The site on this alphaproteobacterial methyltransferase posed a mixed chemical problem. It offered a strand with backbone groups available for hydrogen bonding, hydrophobic side chains to cover, and a proline- and glycine-rich loop, with charged residues scattered among them. The starting point was a 64-residue minibinder.

Target: MAGALRPGGTLLIANLTSFNTAGQPTGWTRDGEGSARFTIDHYMDERPIWLSWRGIRIQNWHRPLSKYMTLLLDQGLLLRMFVEPEPSGGDPARIAIHRRVPYFHIMEWQKPD

Starting binder: MTKYRIYKIDDFYLVRFEKEDGTGEFYVAGDYESARKKAKPFRRERLSKSFIALSNNTFVPIDD

The predicted pose of the binder on its target:
């Protein structure tokens, strides 16, 4: 992946957060008082996870955040941006959920000149 | 001239802006109309200095 970048080129990554994938397949559950909670476990174990998308089961992966960061650092790339965004506009209830658990992150990496 | 592209991420929209020097920024919108309003003053073109890796099926470019 990084080998295809020209010097000074930029790699943009949008990916599910490791917090999100560590909690799959369930994610949200209710505690003994009925409150919704997002639980993560087995965070350090790289594993396949299965997501439903448009009625189809799609395989994705859980990996610790450090695994992604180390892979890109080992390629000699420079981290220029890392954000866990809060969307603007749209359904307020969905936006509020992203304040509780970041679902995705955006990273920008640059290949040195 | 600043260029942009819009991507769908799950139920949200990512607007990536790229300046002539290849630097850029992001705006994330909860609906498509908000993304379009943010992008409206700029030109929609292929980004020239970025290689974009979207790591799951919920991240697709929106042609517009």
């Amino acid at each position: 992946m990084a080998g295809a970048l020209r010097p000074g080129g930029t790699l943009l990554i949008a990916n599910l957060t490791s917090f999100n994938t560590a909690g799959q397949p369930t994610g949200w559950t209710r505690d003994g008082e009925g409150s919704a909670r997002f639980t993560i476990d087995h965070y350090m174990d790289e594993r396949p996870i299965w997501l439903s998308w448009r009625g189809i089961r799609i395989q994705n992966w859980h990996r610790p955040l450090s695994k992604y960061m180390t892979l890109l650092l080992d390629q000699g790339l420079l981290l220029r941006m890392f954000v866990e965004p809060e969307p603007s506009g749209g359904d307020p209830a969905r936006i509020a959920i992203h304040r509780r658990v970041p679902y995705f992150h955006i990273m920008e990496w640059q290949k040195p000149d | 001239m600043t260029k942009y592209r819009i991507y769908k991420i799950d139920d949200f929209y990512l607007v990536r802006f790229e300046k002539e020097d290849g630097t850029g920024e992001f705006y994330v919108a909860g609906d498509y109309e908000s993304a379009r309003k943010k992008a409206k003053p700029f030109r929609r073109e292929r980004l020239s200095k970025s290689f974009i890796a979207l790591s799951n099926n919920t991240f697709v470019p929106i042609d517009d």

Every structure and binding effect described here was computed, and none was measured. Each step made substitutions in the incumbent, the best binder up to that point, and was compared with it.

Step 1 was D31Q+F51L, and the predicted call was no difference. Binder D31 had rested on target G90, while F51 had covered target M1, L5 and L11 and paired its backbone with T10 and L12. The variant could not be placed reliably, so its contacts offered no explanation, and the starting design remained the incumbent.

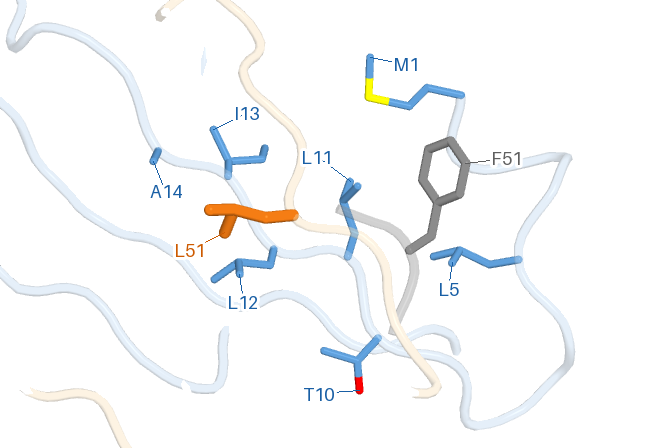
F51L laid onto the earlier pose near target M1, L5 and T10–A14, with the old side chain gray, the new one orange and target residues blue. These views use one predicted model apiece and draw its polar contacts as dashes; the text follows the consensus of the predictions, so the two can differ.

In step 2, the prediction for D11S+V28L placed it above the incumbent, which it replaced. Binder S11 hydrogen-bonded to target R94 where the aspartate had formed a salt bridge. L28 kept the valine's contacts with target P85, P87 and S88, and binder D21 gained a salt bridge to target R80. The longer leucine may have fitted the prolines better, but neither substitution was tested alone here.

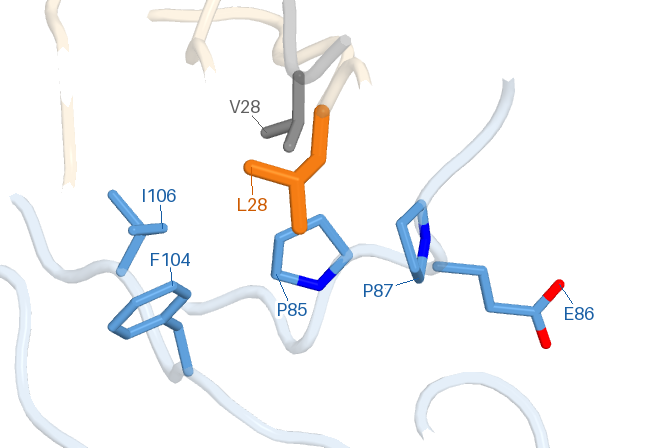
V28L beside target P85, E86, P87, F104 and I106.

Grafting F12W+F26T+N56Q+N57W onto the incumbent in step 3 loosened its predicted grip. Binder W12 kept the phenylalanine's partners, but T26 reached only target I106, where F26 had also covered L12, V83 and E108. Q56 and W57 made little contact. Losing the broad ring at 26 was a plausible cause, though only one of several.

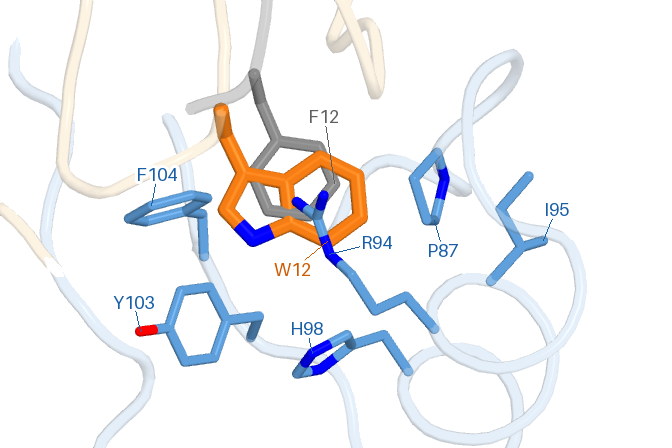
F12W among target P87, R94, I95, H98, Y103 and F104.

For Y27Q+I52Y+N56H+N57V, step 4, the predicted call was far worse. Binder Y52 gained contact with target M1 and L11, H56 lay against target I58, and V57 against N15 and L16. However, Q27 gave up the tyrosine's contact with target S88, and the salt bridge to target R80 disappeared. Those losses may have outweighed the gains.

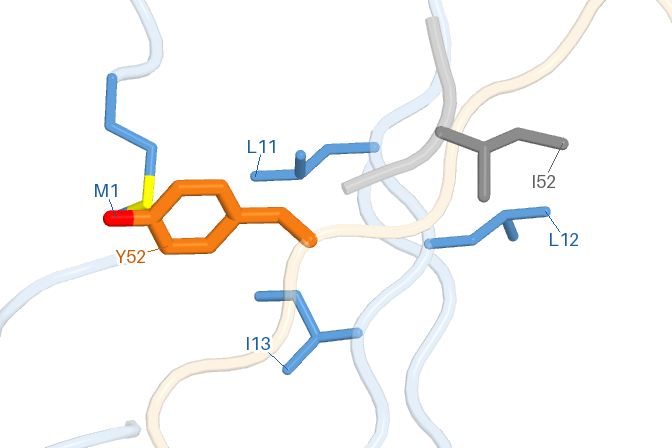
I52Y near target M1, L11, L12 and I13, with the old binder laid onto the new pose.

Step 5, S50D+F51M, was computed to rank above the incumbent and was carried forward. Binder D50 formed a backbone hydrogen bond with target T10. M51 lay against target T10 and L12, whereas F51 had by then only grazed L12, and binder I52 picked up target A4 and L5. A flexible methionine perhaps let the two strands settle together, although the credit belonged to the pair.

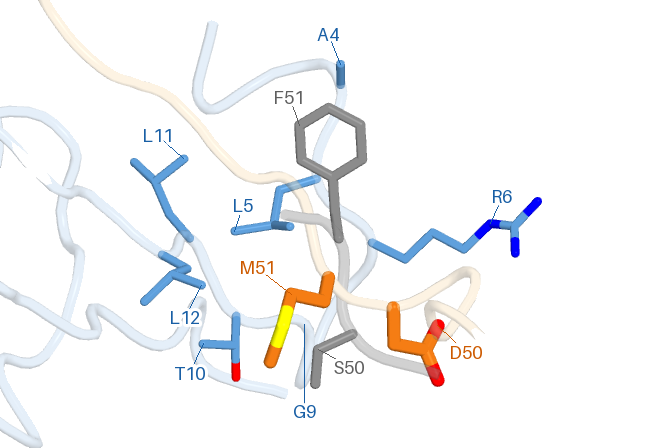
F51M and S50D beside target A4, L5, R6 and G9–L12.

Introducing I52Y alone in step 6 left the predicted grip essentially unchanged, and the incumbent stayed. The tyrosine lost contact with target A4 and L5 but kept L11 and the backbone bonds to T10 and L12. This suggested that the main chain mattered more here than the side chain.

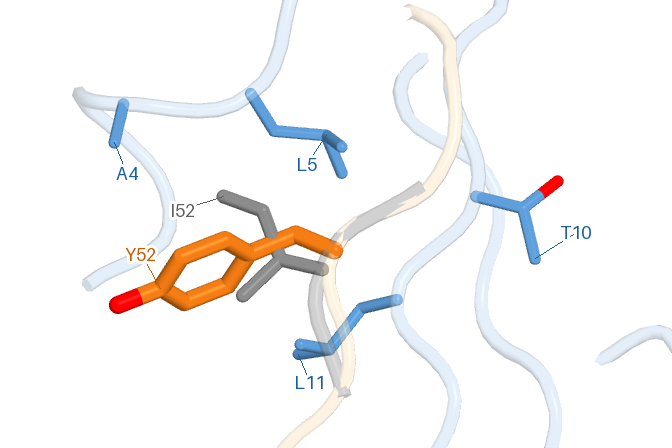
I52Y beside target A4, L5, T10 and L11.

Step 7 tried I9F, and the predicted call was worse. The isoleucine had sat against target A14 and F104; the phenylalanine met L16, Y103 and F104, and the binder shifted. That brought binder K8 near target R54, a like charge, and broke backbone hydrogen bonds involving target R80 and R94. The ring was probably too bulky for the existing pose.

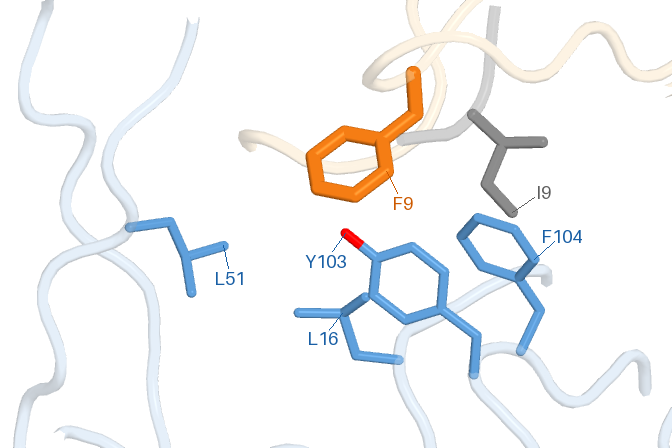
I9F near target L16, L51, Y103 and F104, with the old binder laid onto the new pose.

In step 8, I52L+F59M was predicted to be level with the incumbent and was not kept. Binder L52 held the backbone pairing while losing target A4 and L5, and M59 touched target A14 but no longer L12. These peripheral contacts seemed dispensable, unless a new one between binder N57 and target L16 compensated.

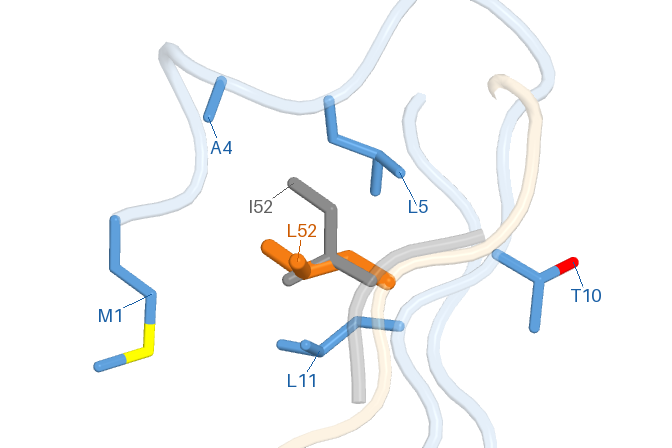
I52L beside target M1, A4, L5, T10 and L11.

Putting L28V+L54I into the incumbent in step 9 greatly weakened its predicted hold. Both binder residues kept their partners, and I54 even added target I13, while binder D21 lost a backbone hydrogen bond to target R80. The contacts did not explain so large a drop, though it was consistent with a preference for leucine at 28.

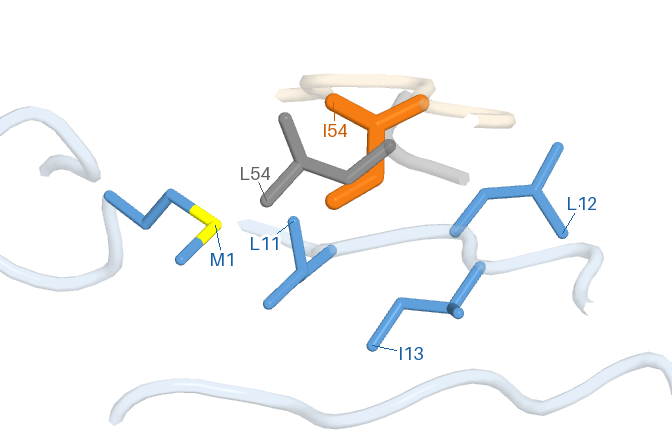
L54I beside target M1, L11, L12 and I13.

For I52L alone, step 10, the predicted call was no difference, so isoleucine stayed. Once more the contacts with target A4 and L5 went, while L11 and the backbone bonds remained, supporting the view that this position tolerated different shapes.

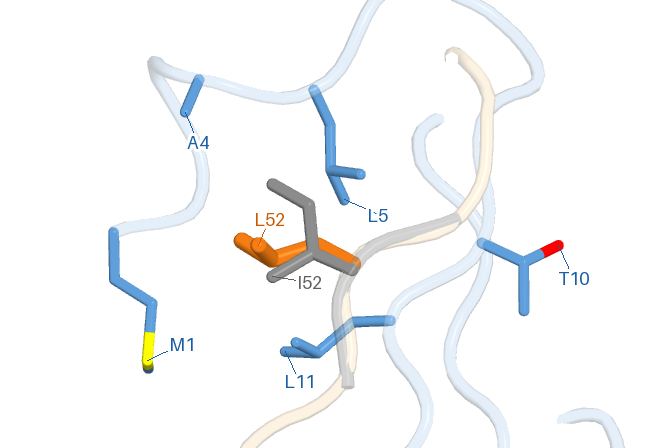
I52L with target M1, A4, L5, T10 and L11.

The prediction for S11Y+R16K+L28I+I52L in step 11 put it far below the incumbent. No trustworthy pose emerged. Binder S11 had hydrogen-bonded to target R94, R16 had formed a salt bridge with target E108, and L28 had covered target P85, P87 and F104. Since I52L alone had been neutral, suspicion fell on those three changes.

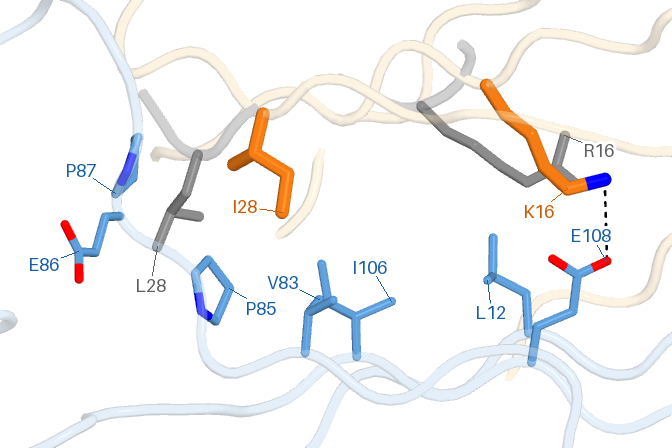
L28I and R16K near target L12, V83, P85–P87, I106 and E108.

Grafting on Y27N+D50E in step 12 sharply loosened the predicted grip. Binder Y27 had leaned on target S88, and D50 had bonded to the backbone of target T10. With no dependable placement for the variant, the cause stayed open, although both variants lacking Y27 had now fared badly.

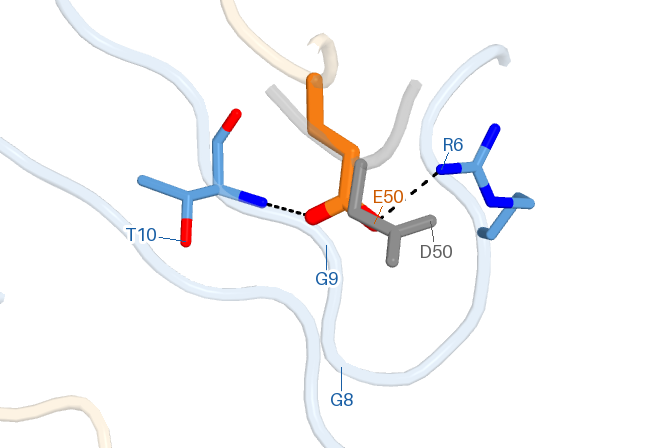
D50E near target R6, G8, G9 and T10.

Step 13 was R16F, and the predicted call was far worse. The phenylalanine touched target L12 but could not replace the arginine's salt bridge to target E108, and binder Y7, I9 and F12 each lost a contact. This single substitution argued strongly for the charge pair: a ring offers little to a carboxylate that has lost its partner.

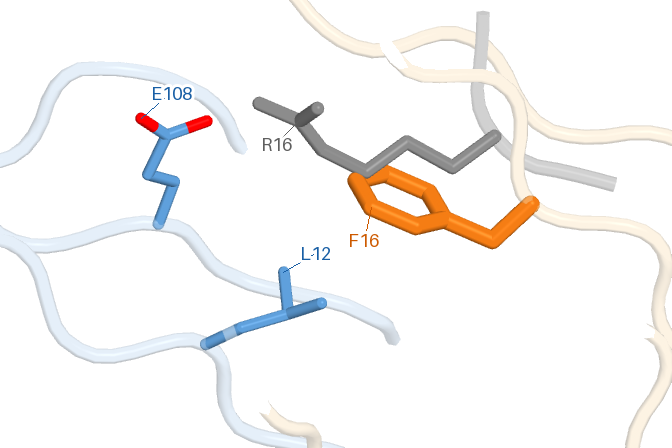
R16F beside target L12 and E108.

In step 14, S11D was computed to rank above the incumbent and took its place. It restored the starting residue, but in a different arrangement. The serine had bonded only to target R94; the aspartate kept a backbone hydrogen bond there and added a hydrogen bond to target W53 and a salt bridge to R54. A carboxylate evidently suited this basic patch, which suggested that V28L had driven the gain in step 2.

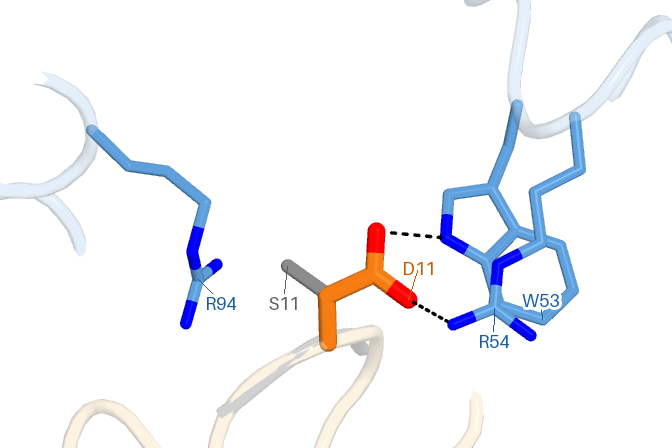
S11D among target W53, R54 and R94.

Adding Y7F+L14V+I52K+N57V in step 15 improved the predicted grip, and all four were carried forward. Binder F7 stayed on target L12, V14 drew back from target I106, and K52 kept the backbone pairing and its contact with target L5. V57 exchanged a hydrogen bond to target L16 for hydrophobic contact with both L16 and F104, while binder N56 took over that bond. The exchange may have helped, but no substitution was isolated.

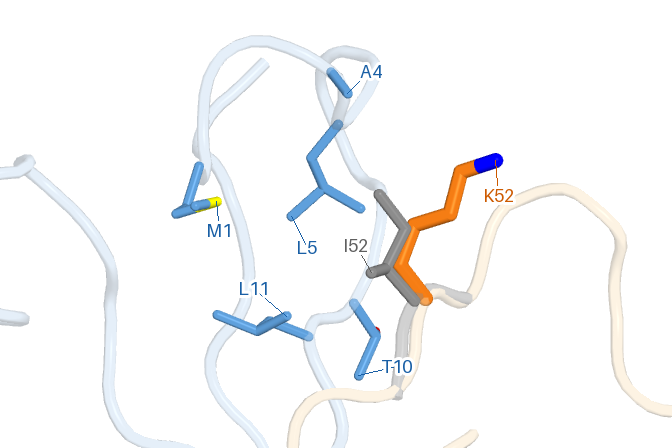
I52K beside target M1, A4, L5, T10 and L11.

For E25Q+D31V+K52E+F59L, step 16, the predicted call was far worse. Binder E25 had lacked a stable partner, D31 had touched target G90, K52 had paired with the target strand, and F59 had covered target L12 and A14. The variant's position was too uncertain to show which change mattered.

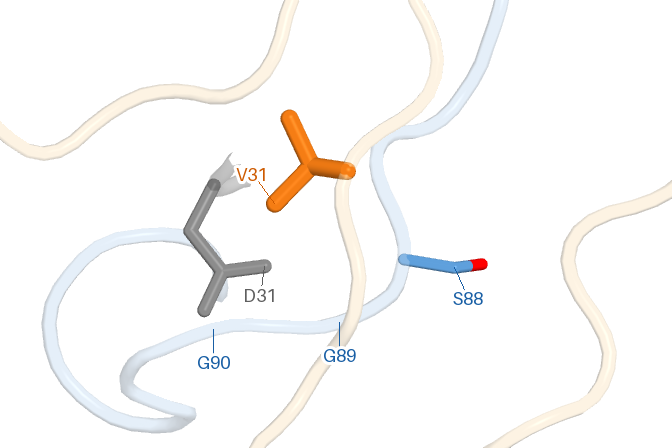
D31V laid onto the earlier pose near target S88, G89 and G90.

Step 17, I9L+K19I+D31G+L54F, was predicted to fall far below the incumbent. Binder L9 added target A14 and F54 added target M1, but I19 found no lasting partner and G31 only brushed target G89 and G90. Binder D11 also lost its bonds to target R54 and R94, so the new packing may have come at the expense of that polar anchor.

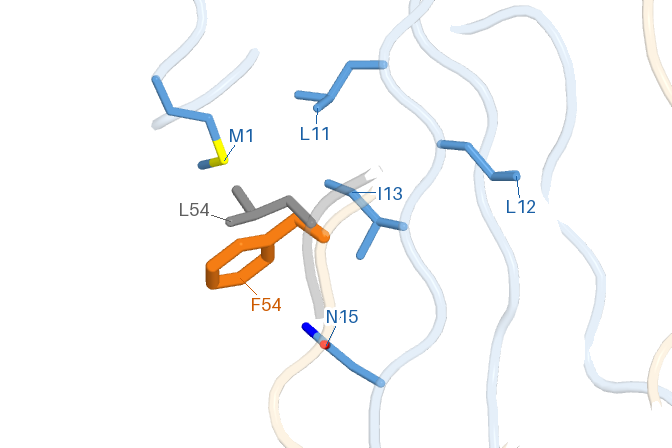
L54F beside target M1, L11, L12, I13 and N15.

Grafting D21N+E25I+D31I+L54A onto the incumbent in step 18 greatly reduced its predicted hold, and no credible pose was found. The substitutions removed the binder charge paired with target R80 and again altered binder D31, beside target G90, and L54, in the paired strand. Their separate costs could not be resolved.

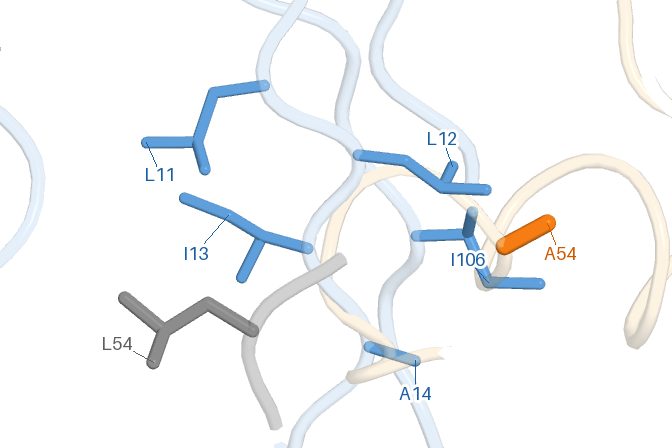
L54A laid onto the earlier pose near target L11–A14 and I106.

The best design was therefore the one from step 15, with a confidently modelled interface and a predicted ranking far above the start. Its net substitutions were Y7F+L14V+V28L+S50D+F51M+I52K+N57V.

Final binder: MTKYRIFKIDDFYVVRFEKEDGTGEFYLAGDYESARKKAKPFRRERLSKDMKALSNVTFVPIDD

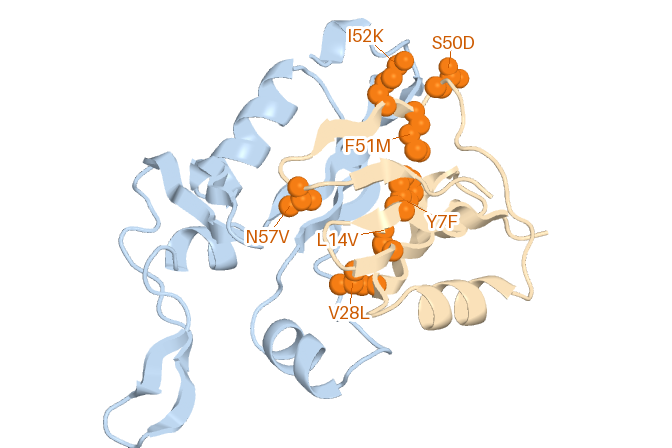
The final complex, with the target pale blue, the binder pale orange and side chains that differ from the start as orange spheres.

The predictions favored a binder held by its backbone in two places: residues 50, 52 and 54 along target T10–A14, and residues 28 and 30 against target S88. Between these lay hydrophobic packing, with binder F12 against target P87, H98 and F104, F26 over L12, V83 and I106, and L28 on the prolines. Binder M51 and V57 added flexible and compact nonpolar contacts, though each arrived with other changes. Position 52 tolerated several side chains, while position 9 did better with isoleucine than with a bulky ring.

Around that packing, the predictions favored complementary charges. The clearest cases were arginine at binder 16 for target E108 and aspartate at 11 for target R54; binder D21 and D50 also paired with target R80 and R6. The main things to avoid were trading the salt bridge at 16 for hydrophobic contact and crowding position 9. Shrinking F26 or replacing Y27, L28 or L54 also looked risky, as did replacing D31 in all but one step, but that evidence came only from combined substitutions.